# Mutating a nanobody against citrate lyase acyl carrier protein

Target, citrate lyase acyl carrier protein from Spirochaetota: MNIVHEASSGTNESGDARITVSPNPSGGLSLELRGPSVARYGDDIRAAALSTLGSLGVTDATVSITEKGALDATIRARLAAACGRAADVGVTPWEAFK

Starting nanobody, numbered sequentially along the chain: QVQLVESGGGLVQAGGSLRLSCAVSGRASALAALGWFRQAPGKEREFVAGIFSVGGKTYVADSAKGRFTISRDNAKNSVYLQMDSLKPEDTALYYCAAALNAYYDGVPRPSAYDYWGQGTQVTVSS

Structure prediction before any mutation:
């Protein structure tokens, strides 16, 4: 999946995450994660994000995640939606959970 | 947390080869990138080679290009640095490093890496 422009999914509301995906002209993945759950659950959130990107075949992107108590399933769903929009393709929710 | 343990360093003649290993334990699935740095006496720690967790794209420093190869074995949770055609200027303490947030906008800096091993000494004699 080729990321060709910036796109976002999600909100800054409680239980959600705002995820922005854009092209990375330097190549590779740039992943930035912020939110109140990061100190305790940051490794789980990163693992969920990296797993989702791997399942979608996204190898070159800048990804910013700002979460507010989001569950792993929410992170995966928002990231898949943002990637689909950024690549101008449709993405089903179960591809994010593979 | 993540622990990194290097091995495979030693003394080798110029032109020789060594293979460094890095055992990764703990939450490896959260790591976005893994790499090797080195530090010669009196010098700053410098990037040698890196590999991204997703897609497996690799980067090698210009000083090592064509001579060093980074690889990984996910089944063993290990990262390797194959070093060929070694020169005396390759003599250094070699560190395995891991990053939670992979950033690559040029030569990777040590400040971009969150976990570090203790290092393994490589000495190349003329």
């Amino acid at each position: 999946m080729n990321i060709v422009h910036e796109a976002s999914s999600g909100t800054n509301e409680s239980g959600d995450a705002r995820i922005t995906v854009s092209p990375n002209p330097s190549g590779g993945l740039s992943l930035e994660l912020r939110g109140p759950s990061v100190a305790r659950y940051g490794d789980d959130i990163r693992a969920a994000a990296l797993s989702t990107l791997g399942s979608l075949g996204v190898t070159d992107a800048t990804v910013s995640i700002t979460e507010k108590g989001a569950l792993d399933a929410t992170i995966r769903a928002r990231l898949a939606a943002a990637c689909g929009r950024a690549a101008d393709v449709g993405v089903t929710p179960w591809e994010a959970f593979k | 947390q993540v622990q990194l343990v290097e091995s495979g360093g030693g003394l080798v003649q110029a032109g020789g080869s060594l293979r460094l290993s890095c055992a990764v334990s703990g939450r490896a699935s959260a790591l976005a990138a893994l790499g090797w740095f080195r530090q010669a006496p009196g010098k700053e720690r410098e990037f040698v080679a890196g590999i991204f967790s997703v897609g497996g794209k690799t980067y090698v420093a210009d000083s090592a290009k064509g001579r060093f190869t980074i690889s990984r074995d996910n089944a063993k949770n290990s990262v390797y640095l194959q070093m060929d055609s070694l020169k005396p200027e390759d003599t250094a303490l070699y560190y395995c490093a891991a990053a939670l947030n992979a950033y690559y906008d040029g030569v990777p800096r040590p400040s971009a890496y969150d976990y570090w091993g203790q290092g393994t000494q490589v000495t190349v004699s003329s």

All structures and binding effects here come from computation rather than measurement.

## Round 1: S53T and A102S

Problem: What happens with S to T at position 53 in CDR2, plus A to S at position 102 in CDR3?

Solution: The pair is superior by the score and becomes the baseline. A102 only grazes the target's L29–L31 strand, whereas the hydroxyl-bearing S102 hydrogen-bonds to the L29 backbone. Binder Y59 also gains a bond to target S26. Position 53 makes no steady contact either way, so S102 is the likelier contributor, though neither mutation is tested alone.

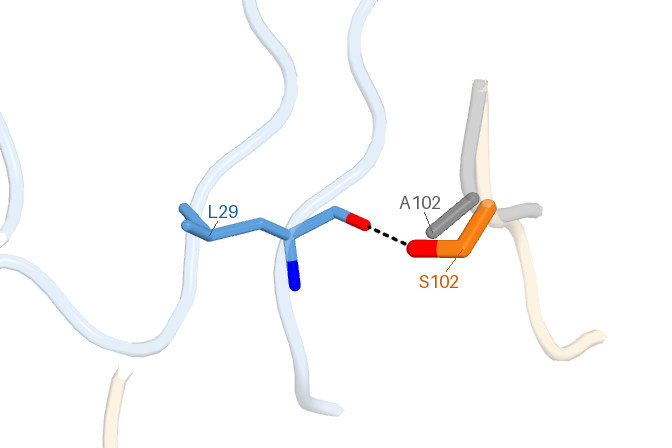
A102S beside target L29, with the old side chain gray, the new one orange and target residues blue. In every panel, a dashed line is a polar contact in that particular model; a bond that most other predictions lack is treated as absent in the text.

## Round 2: Y103E

Problem: How does Y to E at position 103 in CDR3 fare?

Solution: It is expected to reduce affinity greatly. Y103 rests against target S30, and with glutamate no reliable binding pose emerges. A negative charge may be unwelcome beside this strand.

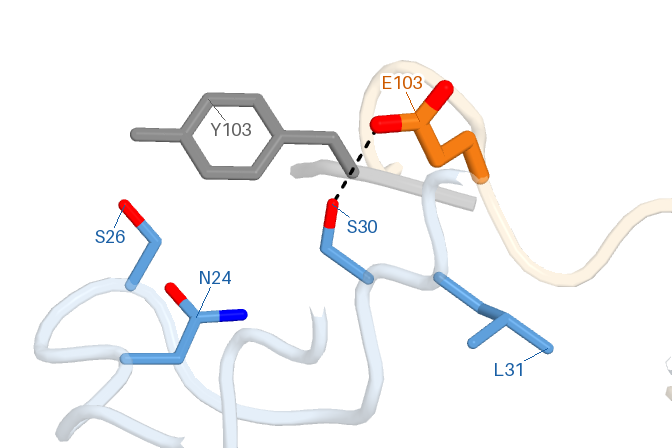
Y103E with target N24, S26, S30 and L31.

## Round 3: F52Y and N101F

Problem: What follows from F to Y at position 52 in CDR2, with N to F at position 101 in CDR3?

Solution: The variant is far inferior by the score. In the baseline, F52 lies against target G28, while N101 brushes target L31, E32 and R46. The mutant cannot be placed confidently. Either the added hydroxyl or the new ring could crowd the interface.

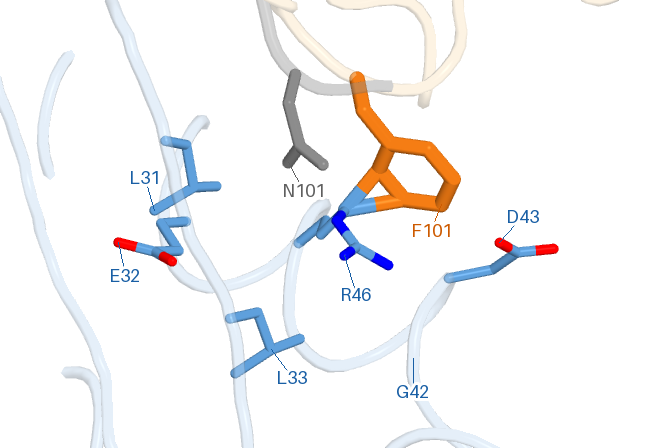
N101F with target L31, E32, D43 and R46.

## Round 4: D105N

Problem: What does D to N at position 105 in CDR3 do?

Solution: Predicted affinity is essentially unchanged, and the baseline stays. Aspartate skims target S26, and asparagine skims N24 and S26, suggesting that the charge matters little here.

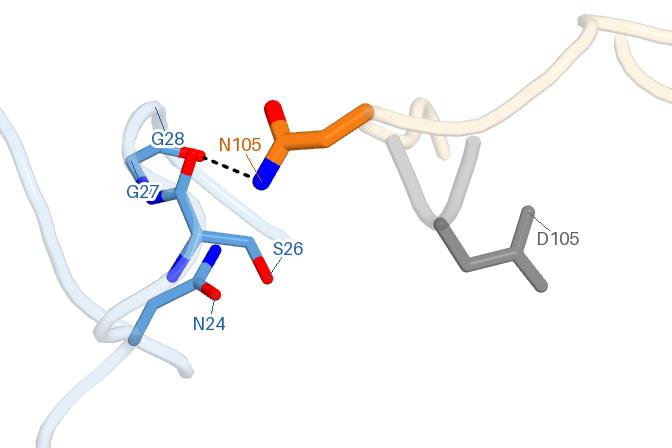
D105N with target N24, S26, G27 and G28.

## Round 5: G55P

Problem: What is the effect of G to P at position 55 in CDR2?

Solution: This mutation is expected to enhance affinity and is carried forward. The proline ring presses on target T59, which glycine hardly reaches. Binder A30 gains a backbone hydrogen bond to target R46, and N101 engages target S30 and the L31 backbone. Meanwhile, binder F52, V54 and Y59 lose contacts, so the gain may reflect a wider resettling.

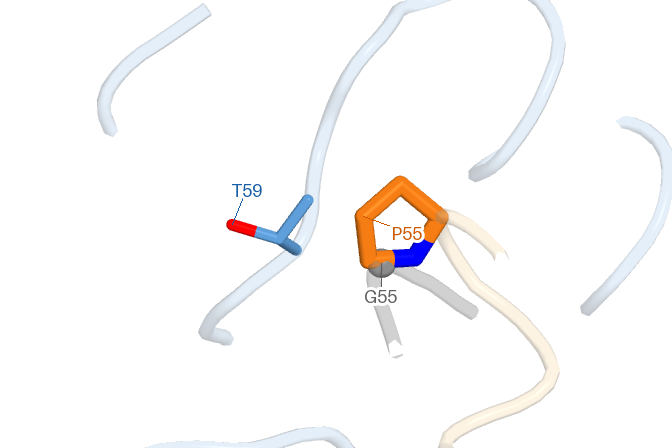
G55P beside target T59.

## Round 6: Y104L

Problem: How does the design respond to Y to L at position 104 in CDR3?

Solution: By the score, it is far inferior. Y104 makes only glancing contact with target S26 and G27, yet leucine leaves no dependable pose. Such light contacts do not explain the loss.

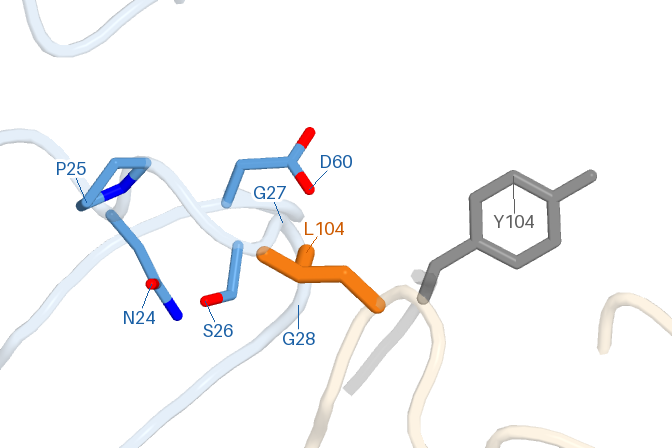
Y104L, overlaid on the earlier pose, with target N24 through G28.

## Round 7: V54E and L100D

Problem: What comes of V to E at position 54 in CDR2, together with L to D at position 100 in CDR3?

Solution: A large reduction in affinity is expected. Binder V54 sits against target L29, while L100 leans on target R46 and hydrogen-bonds to it through the backbone. With both acids, the pose becomes uncertain. Burying charge at either hydrophobic contact is probably costly.

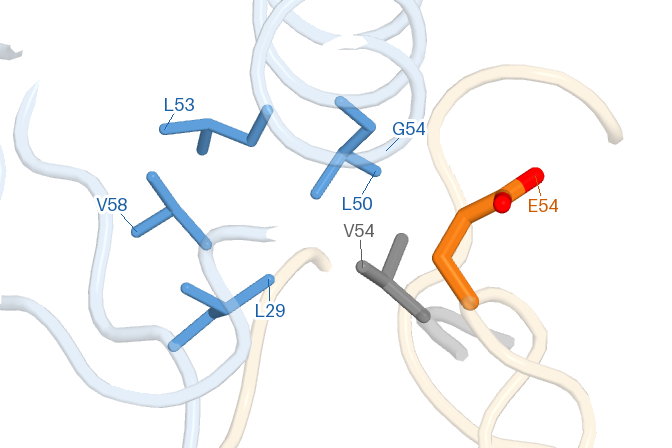
V54E, overlaid on the earlier pose, with target L29, L50, L53 and V58.

## Round 8: L100E

Problem: What about L to E at position 100 alone?

Solution: This is also far inferior by the score. Glutamate could in principle pair with target R46, but no convincing complex forms. Leucine's nonpolar contact with the long arginine side chain appears more useful than an opposite charge.

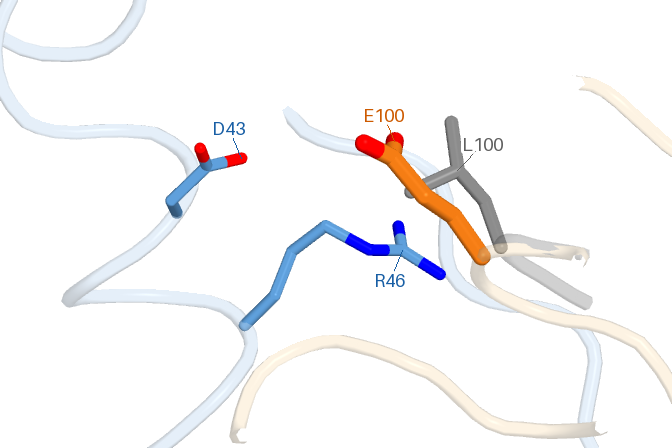
L100E, overlaid on the earlier pose, with target D43 and R46.

## Round 9: Y103P and Y104P

Problem: How does CDR3 take Y to P at position 103 and Y to P at position 104?

Solution: The double mutation is expected to enhance affinity and joins the baseline. Like the tyrosines, the prolines touch the target's S26–G27 loop only lightly. Their neighbors gain, however: S102 settles against target G28 and L29, and D105 forms a backbone-to-backbone hydrogen bond with target S26. The prolines may hold CDR3 in a suitable shape, which glutamate and leucine would not enforce.

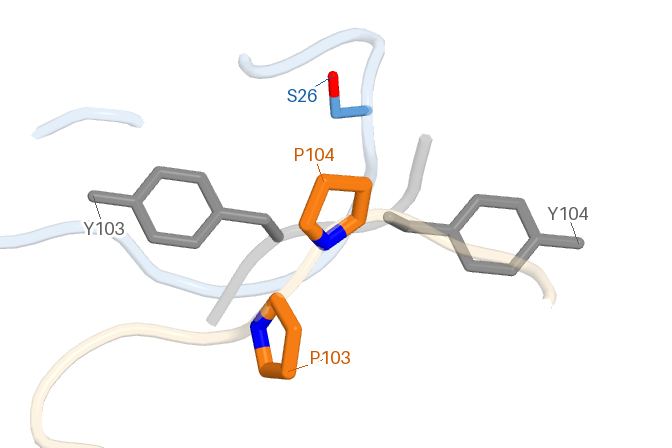
Y103P and Y104P near target S26, with the old binder overlaid on the new pose.

## Round 10: D105S

Problem: What results from D to S at position 105?

Solution: The result is inferior by the score. The backbone bond to target S26 disappears, and binder Q1, R27 and A30 lose contacts with target D43 or R46, despite new packing on target A47 and L50. Since asparagine is tolerated in round 4, side-chain shape may matter more than charge, perhaps by positioning the backbone.

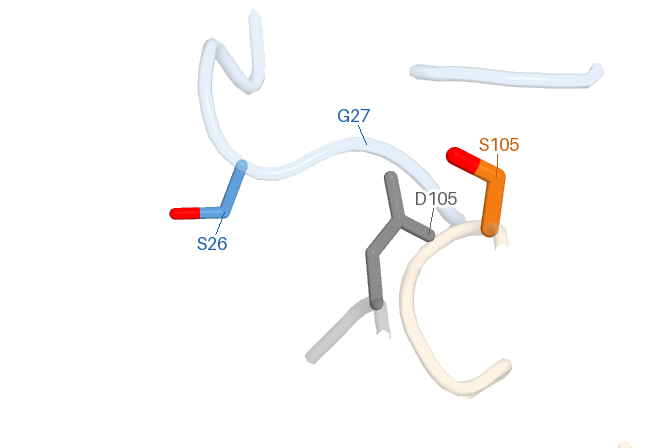
D105S with target S26 and G27.

## Round 11: R27Y

Problem: What does R to Y at position 27 in CDR1 bring?

Solution: It is expected to reduce affinity. R27 lies along D43 and D44 on the target helix and forms a salt bridge with D44. Tyrosine keeps the D43 contact but cannot supply the charge pair, the likely cause of the loss. Binder Q1 also loses its bond to D43.

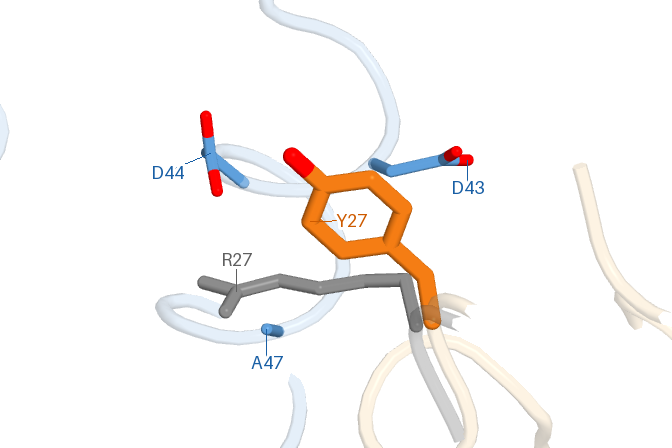
R27Y with target D43, D44 and A47.

## Round 12: P55G

Problem: What happens with P to G at position 55, restoring the starting residue?

Solution: The reversal is superior by the score and becomes the baseline. Position 55 loosens its hold on target T59, but binder V54 now contacts T59 and L50, and F52 reaches target G27. Glycine's flexibility may let CDR2 settle better now that CDR3 has changed, so the preference here seems to depend on context.

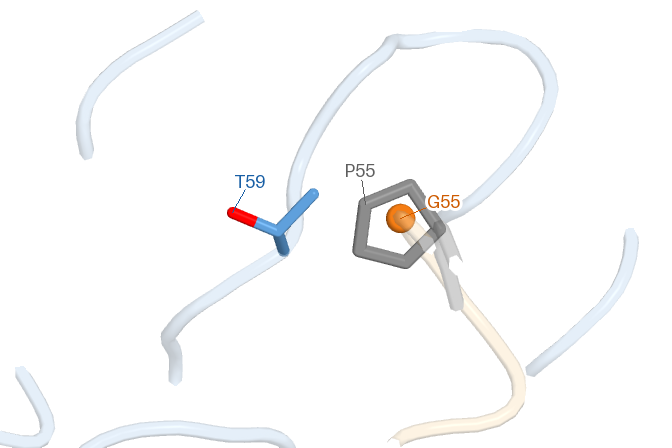
P55G beside target T59.

## Round 13: R27T and S29I

Problem: How does CDR1 fare with R to T at position 27 and S to I at position 29?

Solution: Affinity is expected to fall sharply. T27 loses the salt bridge to target D44. Binder I29 packs against target D43, whereas serine only grazed A47 and L50, but binder A30 loses its packing on D43 and R46, and V54 leaves L50. The missing charge and the added bulk may both contribute.

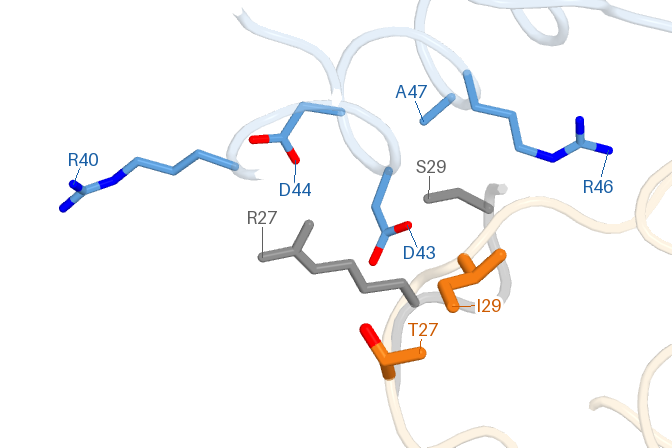
R27T and S29I with target D43, D44, R46 and A47.

## Round 14: A30P and V54T

Problem: What follows from A to P at position 30 in CDR1, plus V to T at position 54?

Solution: The combination is far inferior by the score. Binder A30 fits against target D43 and R46, and V54 against L29, L50 and T59, but the mutant has no trustworthy pose. Proline could distort CDR1, or threonine's hydroxyl could sit poorly among the leucines.

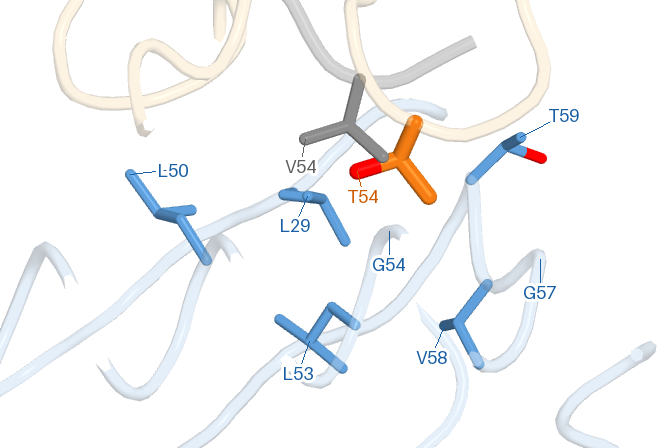
V54T with target L29, L50, L53 and T59.

## Round 15: L31T and S102R

Problem: What is the effect of L to T at position 31 in CDR1, with S to R at position 102?

Solution: Together they are expected to reduce affinity substantially. Binder position 31 scarcely touches target L50 either way. R102 trades serine's side-chain bond to target L29 for a bond to the T59 backbone and a salt bridge with D60. However, binder F52 loses target G27 and G28, and V54 loses L29. Arginine may displace CDR2, although T31 could share responsibility.

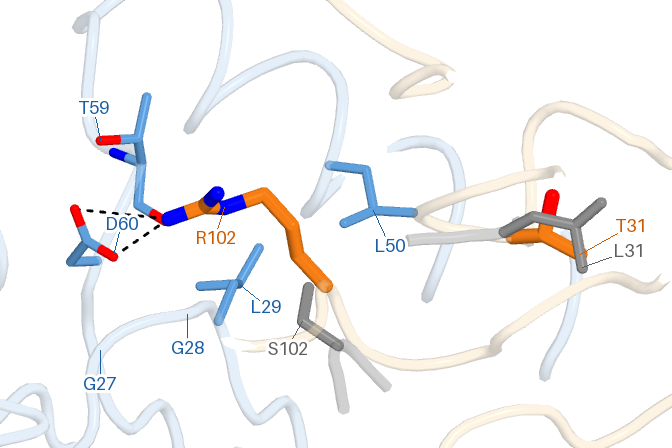
S102R and L31T with target G28, L29, L50, T59 and D60.

## Round 16: A32F

Problem: What does A to F at position 32 in CDR1 do?

Solution: The score rates it far inferior. Alanine just reaches target L29 and L50, while phenylalanine yields no credible pose. Those leucines suit a hydrophobic partner, but there is probably no room for a ring.

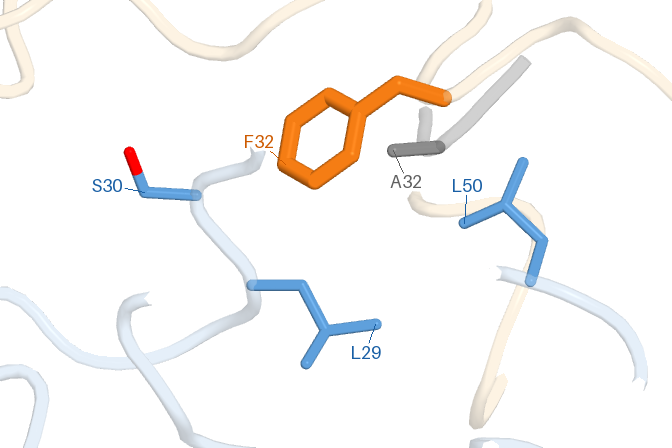
A32F with target L29, S30 and L50.

## Round 17: V54A and N101D

Problem: What comes of V to A at position 54, with N to D at position 101?

Solution: A steep drop in affinity is expected. Binder N101 packs against target S30 and L31 and hydrogen-bonds to the L31 backbone and R46. The mutant's placement is unreliable. Aspartate lacks the amide's hydrogen-bond donor, and alanine offers less surface to the target leucines, so either could be responsible.

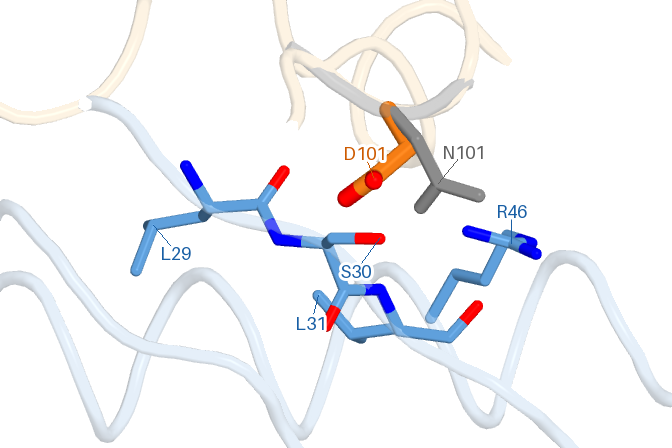
N101D, overlaid on the earlier pose, with target L29, S30, L31 and R46.

## Round 18: V54S

Problem: How does V to S at position 54 fare alone?

Solution: It is far inferior by the score. Valine's contacts with target L29, L50 and T59 vanish, serine finds no stable partner, and the nanobody shifts position. This patch appears to need nonpolar bulk, consistent with the paired mutations to glutamate, threonine and alanine.

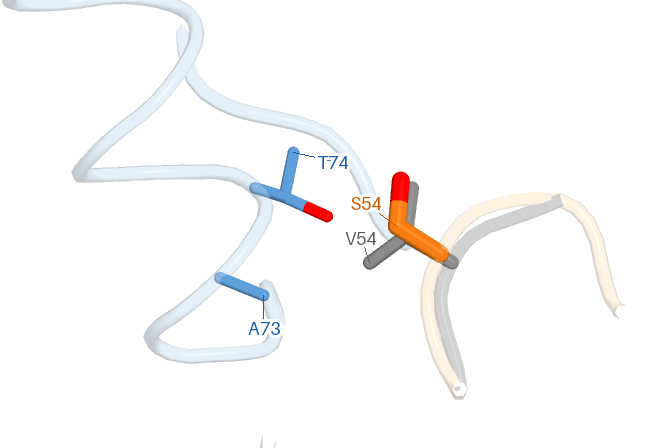
V54S near target A73 and T74, with the old binder overlaid on the new pose.

## What the target asks of a binder

The best design comes from round 12 and carries S53T, A102S, Y103P and Y104P. It is far superior to the start by the score, with a confidently predicted interface.

Final sequence: QVQLVESGGGLVQAGGSLRLSCAVSGRASALAALGWFRQAPGKEREFVAGIFTVGGKTYVADSAKGRFTISRDNAKNSVYLQMDSLKPEDTALYYCAAALNSPPDGVPRPSAYDYWGQGTQVTVSS

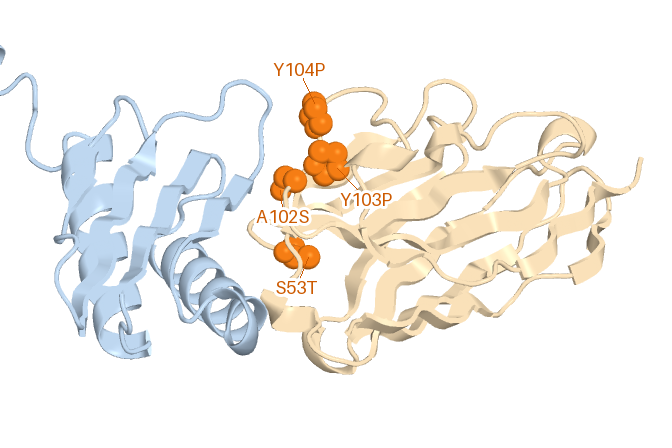
The final complex, with the target pale blue, the binder pale orange and side chains that differ from the start as orange spheres.

On the target's helix, the predictions favor a positive binder residue at 27 to pair with D44, a small A30 against D43 and R46, and a hydrophobic L100 along R46. Along the target's strand, they favor compact polar residues, with N101 and S102 bonding to the L31 and L29 backbones. In CDR2, they favor F52 against target G27 and G28, and nonpolar V54 against L29, L50 and T59. Prolines at 103 and 104 are favored as a pair, and alongside them, glycine at 55.

The predictions disfavor glutamate at binder positions 100 and 103, leucine at 104, serine at 54 or 105, a ring at 32, and loss of the charge at 27.